# Minibinder substitutions against a Streptomyces DUF1801 protein

The target was a DUF1801 domain-containing protein from Streptomyces, possibly a single domain of it. Its site combined a face of β-strands with surrounding loops rich in basic residues. An 80-residue minibinder met it mainly through helix 3 and the tail that followed. All structures and binding effects were predicted by computer, not measured.

Target sequence: MLRELVQQQSGTVDTPRRTPRVVADSDSDDAVDFGWRVEGDIPGLADEGQGTVKAQLAFNPAAQQFIDFIAETSSWESVGVHGIKRKTWQEGDPLDYSGCLRPRRKGSQFGGFAYAFASTGVINFRLQHSDEIAELAPDAHRLTTGHRRYRVSMQIRDERTLKQALALAELA

Starting binder, the first running best: MSRSDRLKRRLVRYLERERERLVAGAGPEADAPFRRFLRKADAYPGTEEDDEELFRAFTEANFVLELAMIDPSDDDDAAQ

Modelled complex:
Amino acid sequence: MLRELVQQQSGTVDTPRRTPRVVADSDSDDAVDFGWRVEGDIPGLADEGQGTVKAQLAFNPAAQQFIDFIAETSSWESVGVHGIKRKTWQEGDPLDYSGCLRPRRKGSQFGGFAYAFASTGVINFRLQHSDEIAELAPDAHRLTTGHRRYRVSMQIRDERTLKQALALAELA
Amino acid sequence: MSRSDRLKRRLVRYLERERERLVAGAGPEADAPFRRFLRKADAYPGTEEDDEELFRAFTEANFVLELAMIDPSDDDDAAQ
Repeated sequence: MLRELVQQQSGTVDTPRRTPRVVADSDSDDAVDFGWRVEGDIPGLADEGQGTVKAQLAFNPAAQQFIDFIAETSSWESVGVHGIKRKTWQEGDPLDYSGCLRPRRKGSQFGGFAYAFASTGVINFRLQHSDEIAELAPDAHRLTTGHRRYRVSMQIRDERTLKQALALAELA
Repeated sequence: MSRSDRLKRRLVRYLERERERLVAGAGPEADAPFRRFLRKADAYPGTEEDDEELFRAFTEANFVLELAMIDPSDDDDAAQ
């Protein structure tokens, strides 16, 4: 009896997590195709970052796919998505969400594995570019400047590039 | 309006937000990479093939800017 009740609750609990919906902003004076608003909270993102990231997504034509990336990667047991600690940060200060997001693996000796930019859908991964990367993510490109460990860059534009970005995140 | 014009507008909107953040957080020295990118965008010829090249250049410049503002303790590879 209890096992069957747990199976029923597990079935209900096993339903896909509700993903925030990106809808046209009917109250916006901006009539352009990219005037989005996000209904509901972005899973895996701290409350302090929600407003800032949602505002960045208002002008991203692939906002839904970027949200899907955050939701999926944050559902992985060892992964969280954080704001940035700036050079002026002091103990007790909130993190900075206005530039980019910092996907991190808990318990990893490296911690962070990407920098993700909500306004553009760009994600820079802690990976070296290789033939494996080119096959796995044909739309990614090599970075030649910046951090020596972050050499693979990908823009999420649609479902196809979202799948490539998720594969890179799993590898990084 | 061309796709190139739409790309430039998106990048300018992003940069306007970054400028406010840069002034508040990093001071005027961080403005140099930002101005370098603006000069490149202003010289941009506006073809579709050049759109991808401009965007890649933007991606690299923006990443350099963000890294310059991040506390080294937030970067697990501490050594630059």

## Ala24Pro + Met69Leu

Binder Ala24 had no lasting target contact, while Met69 lay against target Arg86 and formed a backbone hydrogen bond with target Lys87. The takeaway was that predicted binding improved, and both substitutions were carried forward. Leu69 kept only the backbone bond, Pro24 stayed off the interface, and binder Asn62 reached target Phe117. These contacts did not clearly explain the gain.

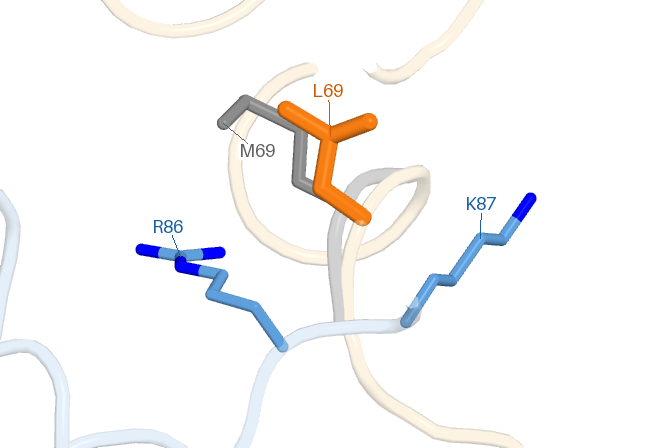
Met69Leu beside target Arg86 and Lys87, with the old side chain gray, the new one orange and target residues blue. In every panel, a dashed line is a polar contact in that particular model; the description keeps to bonds found in a majority of the models.

## Glu18Arg + Glu60Leu

Binder Glu18 grazed target Ser98 and Gly99, and Glu60 hydrogen-bonded to target Thr144 and Thr145. With this pair, predicted binding came out weaker than for the running best, which stayed. The binder shifted, Leu60 could not form those bonds, and Arg18 approached the like-charged target Arg86. Either change may have contributed.

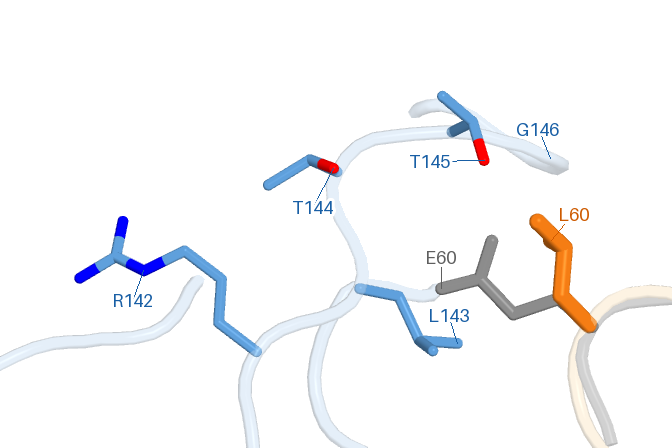
Glu60Leu beside target Leu143, Thr144 and Thr145.

## Leu11Tyr + Asn62Gln + Asp76Pro

Binder Leu11 was off the interface, Asn62 touched target Phe117, and Asp76 met target Phe110 and Arg126. The set appeared beneficial to predicted binding and became the running best. Tyr11 made no steady contact, Gln62 still touched Phe117, and Pro76 only brushed Phe110. Proline may have stiffened the tail, where binder Asp75 gained a salt bridge to target Arg102.

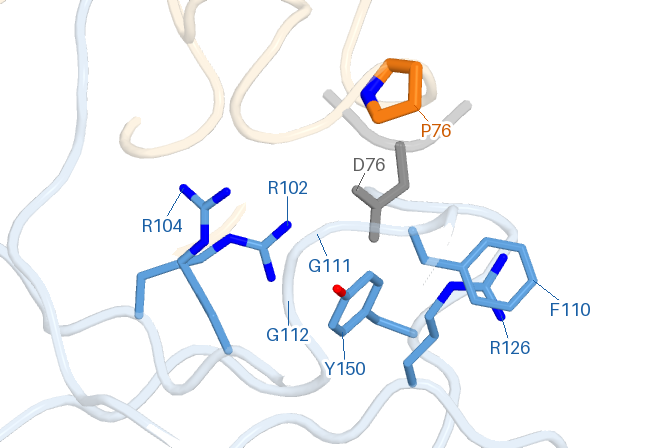
Asp76Pro near target Arg102, Phe110 and Arg126.

## Phe63Met + Gln80Trp

Binder Phe63 nestled among target Tyr115, Phe117, Asn124, Leu143, His147 and Tyr150, whereas Gln80 was free. The pair was expected to leave binding about as it was and was not kept. Met63 retained Tyr115, Phe117 and Tyr150, and Trp80 skimmed target Lys87. A large, flexible hydrophobic side chain apparently could stand in for the ring.

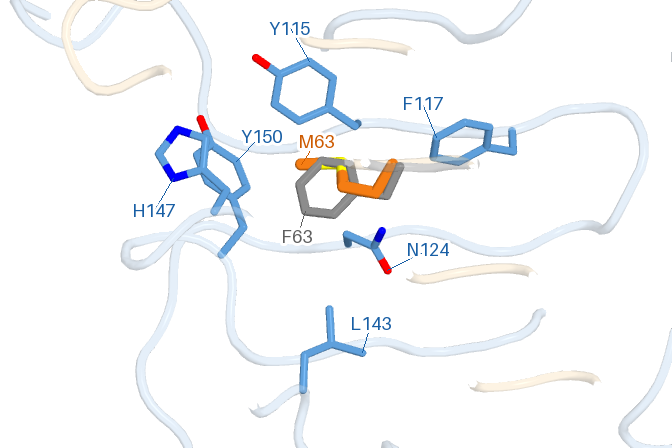
Phe63Met among target Tyr115, Phe117 and Tyr150.

## Leu69Ile + Asp71Met

Binder Leu69 and Asp71 bonded backbone to backbone with target Lys87 and Lys85, respectively. Binding-wise, the mutant was predicted to be impaired and was dropped. Both bonds survived and Met71 reached target Trp89, but the binder shifted and its Asp74 lost a salt bridge to target Arg102. Removing negative charge beside this basic loop may have hurt.

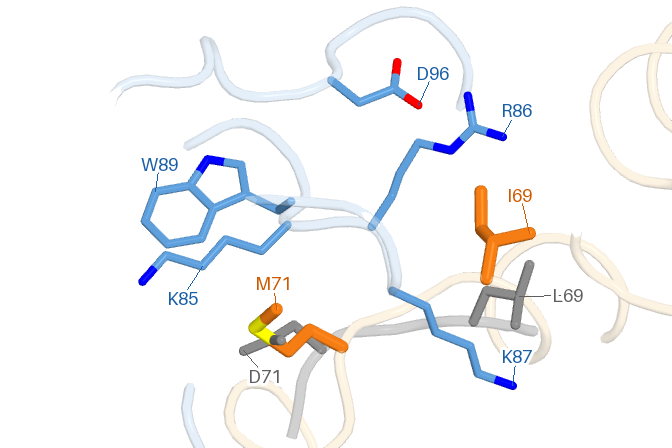
Leu69Ile + Asp71Met along target Lys85, Arg86, Lys87 and Trp89.

## Leu22Val + Phe63Asn

Binder Leu22 leaned on target Arg86, and Phe63 occupied the aromatic pocket. Here the prediction was that binding deteriorated, so neither was kept. The binder moved, Val22 lost contact, and Asn63 hydrogen-bonded to target Asn124 and the Thr145 backbone. Those bonds probably could not replace the hydrophobic packing.

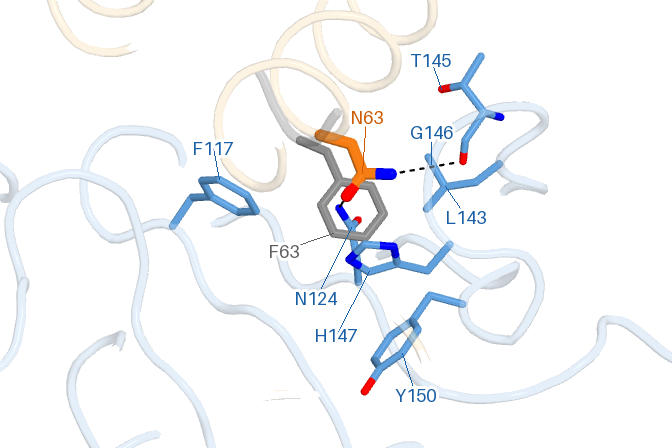
Phe63Asn near target Phe117, Asn124 and Thr145.

## Arg10Thr + Ile70His + Asp75Trp

Binder Arg10 had no steady partner, and Ile70 rested on target Ile84 and Tyr115. Binder Asp75 paired with target Arg102 and hydrogen-bonded to target Tyr115 and His147. With these substitutions, modelled binding came out far weaker, and the running best stood. His70 added a hydrogen bond to Tyr115, while Trp75 held only His147. Losing the carboxylate was a plausible cause, though it was not isolated.

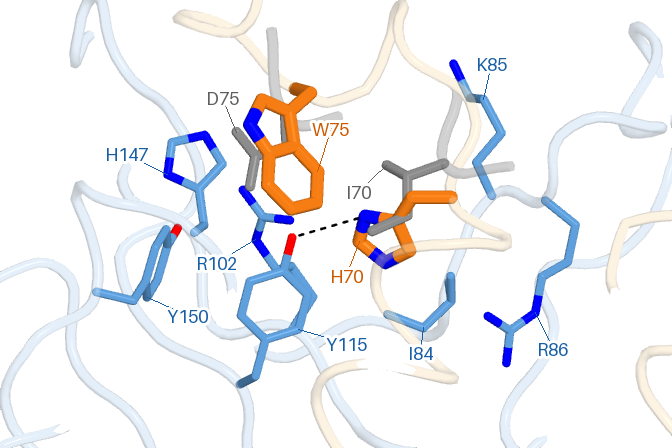
Ile70His + Asp75Trp near target Ile84, Arg102, Tyr115 and His147.

## Glu66Asp + Asp77Glu

Binder Glu66 formed a salt bridge with target Arg86 and touched target Gly99, Cys100 and Phe117. Binder Asp77 paired with target Arg148 and Arg149. The swaps appeared inconsequential for predicted binding and were not adopted. The shorter Asp66 lost its salt bridge, while Glu77 bridged target Arg126 and Arg149. Conserving both charges may have sufficed.

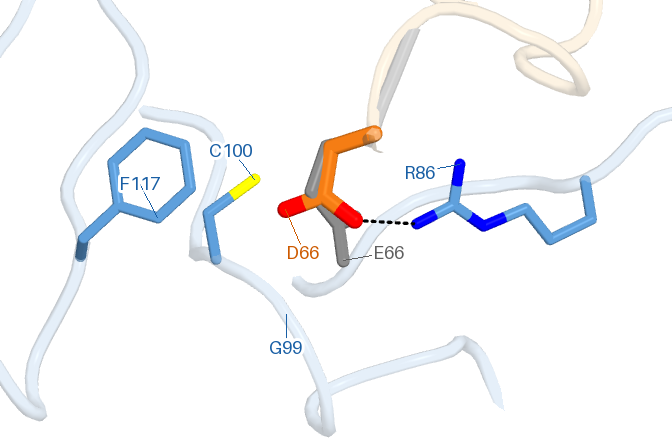
Glu66Asp near target Arg86, Gly99 and Phe117.

## Ala43Gly + Thr59Val

Binder Ala43, in helix 2, was away from the interface, and Thr59 just reached target Val122. The pair was expected to improve binding and was carried forward. Gly43 remained out of contact, Val59 settled against Val122, and binder Glu60 gained hydrogen bonds to target Thr144. Trading a hydroxyl for a methyl likely suited this nonpolar patch, although Gly43 may have contributed.

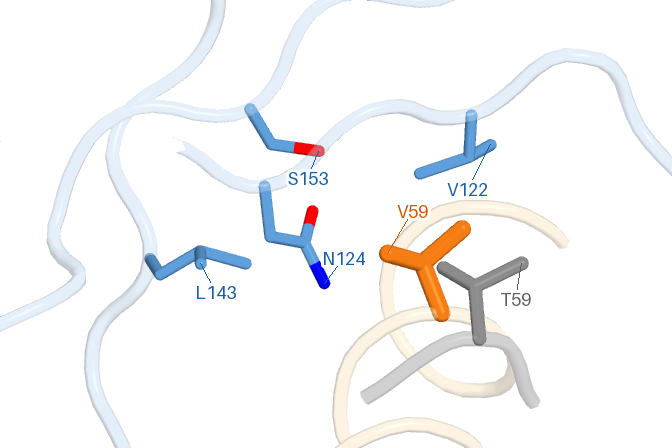
Thr59Val beside target Val122 and Leu143.

## Val64Ile + Asp75Ser

Binder Val64 grazed target Thr145 and Gly146, and Asp75 linked target Arg102, Tyr115 and His147. In predicted binding, the mutant was severely impaired, and it was discarded. Ile64 behaved much like valine, but Ser75 scarcely reached aspartate's partners. Large and small neutral replacements had both accompanied steep losses, suggesting that the carboxylate itself mattered.

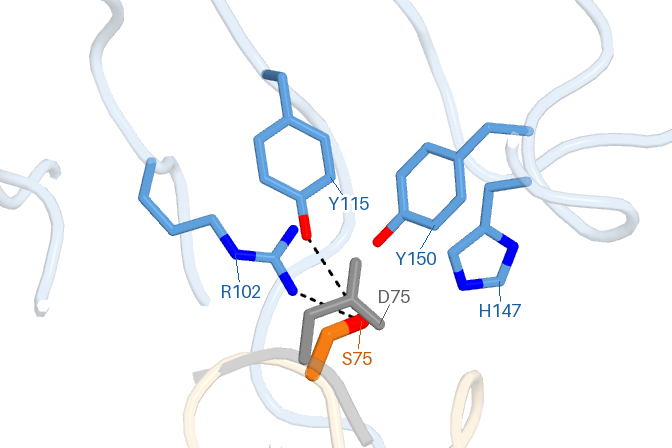
Asp75Ser near target Arg102, Tyr115 and His147.

## Leu7Glu + Arg21Glu

Binder Leu7 was off the interface, and binder Arg21 paired with target Asp96 while close to the like-charged target Arg86. The takeaway was that computed binding held roughly steady, leaving the running best in place. Glu7 stayed free, and Glu21 formed salt bridges with the target's own Arg18 and Arg21. The new partners may have offset the lost one.

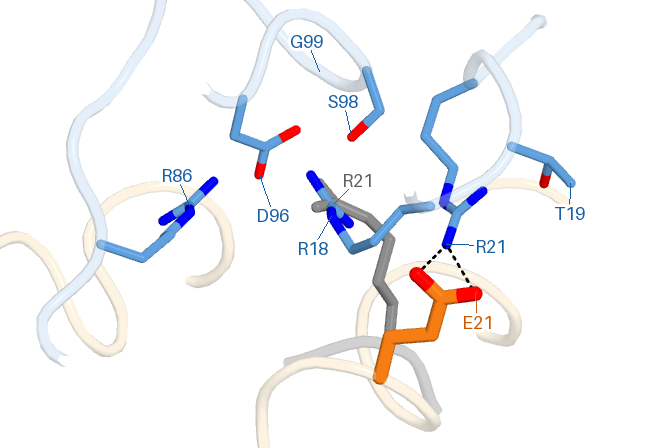
Binder Arg21Glu near target Arg18, Arg21, Arg86 and Asp96.

## Arg21Gln + Ile70Tyr

Binder Arg21 met target Asp96 and Ser98, and Ile70 sat against target Ile84 and Tyr115. With this pair, predicted binding came out weaker, and the mutant was set aside. Gln21 hydrogen-bonded to target Arg86, while Tyr70 extended to target Cys100, which binder Glu66 no longer touched. Crowding by the ring or the lost salt bridge at position 21 could have been responsible.

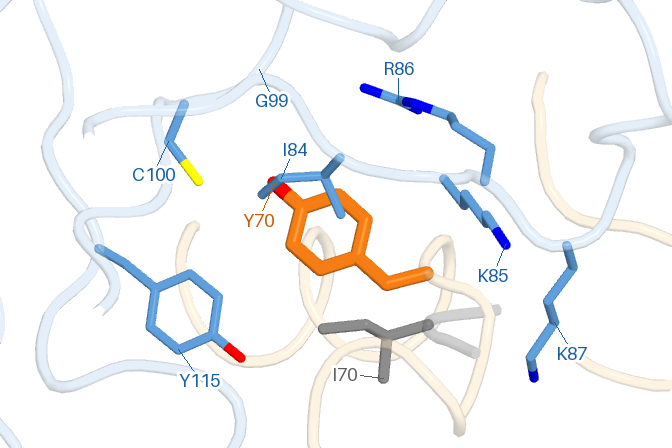
Ile70Tyr among target Ile84, Cys100 and Tyr115.

## Glu52Trp + Phe55Ser

Binder Glu52 paired with target Arg157, and Phe55 covered target Val122 and Gln155. Together the substitutions appeared neutral for predicted binding and were not retained. Trp52 spread over target Pro61, Gln155 and Arg157, Ser55 hydrogen-bonded to Gln155, and binder Glu49 took over the salt bridge. One aromatic ring may have compensated for the other.

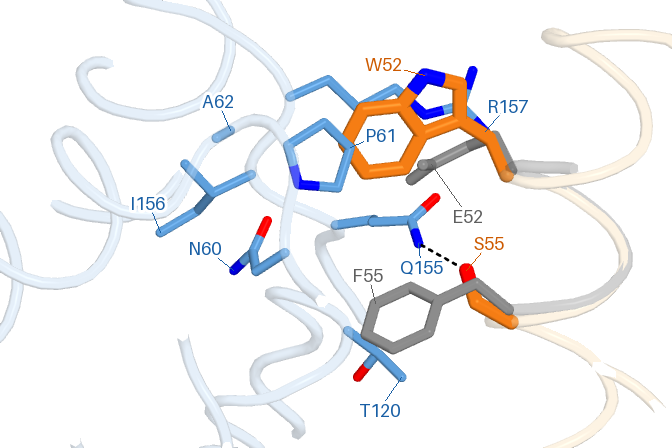
Glu52Trp + Phe55Ser near target Pro61, Gln155 and Arg157, with the old binder laid onto the new pose.

## Glu18Gln + Pro76Asp

Binder Glu18 brushed target Ser98 and Gly99, and Pro76 rested on target Phe110. The pair was expected to weaken binding and was not kept. Gln18 made little contact, while the restored Asp76 bonded to target Arg104 and the Gly112 backbone. A loss despite these bonds fitted the idea that proline steadied the tail, though Glu18's charge may also have mattered.

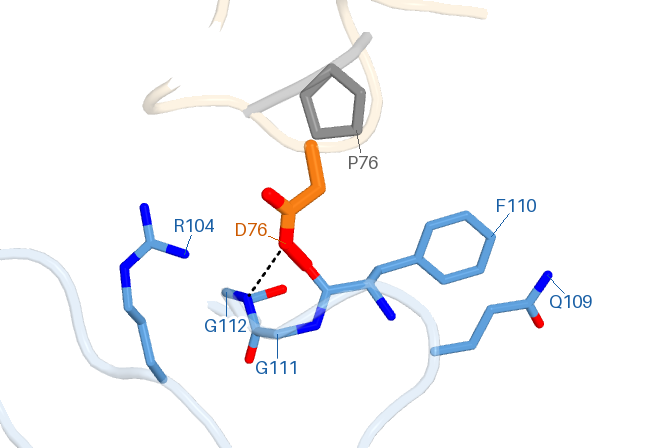
Pro76Asp beside target Arg104, Phe110 and Gly112.

## Arg6Met + Phe63Gly

Binder Arg6 skimmed target Val32, and Phe63 filled the aromatic pocket. Binding-wise, the mutant was predicted to be badly impaired, so the running best stayed. Neither new residue kept a steady contact. Glycine emptied the pocket and may have loosened helix 3, completing a trend that worsened from methionine through asparagine to glycine.

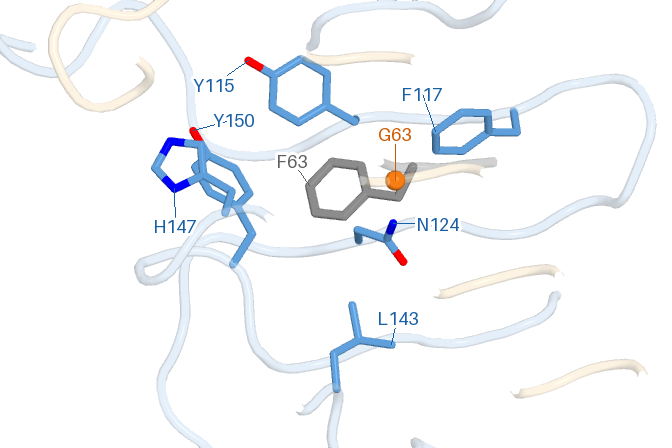
Phe63Gly among target Tyr115, Phe117, Leu143 and Tyr150.

## Arg13Asn + Pro72Glu

Binder Arg13 formed salt bridges with target Asp29 and Asp30, and Pro72 lay against target Lys87. The predicted result was that binding deteriorated sharply, and neither was adopted. Asn13 hardly reached the aspartates, and Glu72 lost contact. Lost charge pairing, a floppier tail, or both could have explained it.

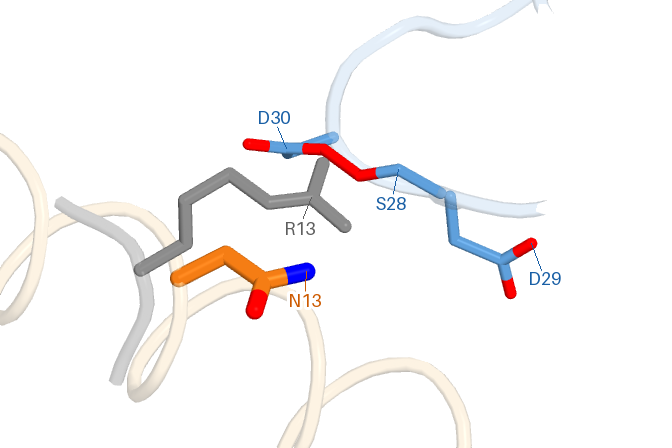
Arg13Asn near target Asp29 and Asp30.

## The final design

The best design carried Leu11Tyr + Ala24Pro + Ala43Gly + Thr59Val + Asn62Gln + Met69Leu + Asp76Pro. It was predicted to bind far better than the start, with a confidently modelled interface.

Final sequence: MSRSDRLKRRYVRYLERERERLVPGAGPEADAPFRRFLRKADGYPGTEEDDEELFRAFVEAQFVLELALIDPSDDPDAAQ

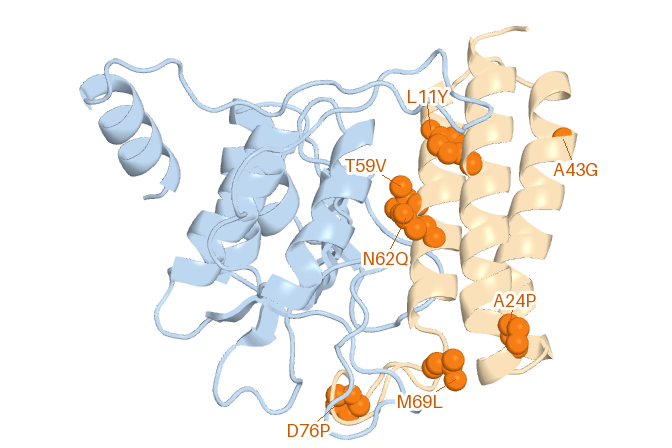
The whole final complex, with the target pale blue, the binder pale orange and side chains that differ from the start as orange spheres.

## What this target wants

Although substitutions were never tested singly, the predictions most clearly favored two anchors. One was a large hydrophobic side chain at binder position 63, against target Tyr115, Phe117 and Tyr150. The other was aspartate at binder position 75, linking target Arg102, Tyr115 and His147.

More tentatively, they favored binder Val59 against target Val122, Glu60 at the target's threonine loop, Ile70 against target Ile84, and Arg13 facing target Asp29 and Asp30. The preferred tail was acidic, with prolines at 72 and 76 and its backbone paired to target Lys85 and Lys87. Binder positions 52 and 55, changed together, were more forgiving, as were acid-for-acid swaps at 66 and 77.

The predictions argued against small or polar residues at 63, neutral residues at 75 and, less firmly, rings at 70 or the removal of acids at 18, 60 and 71.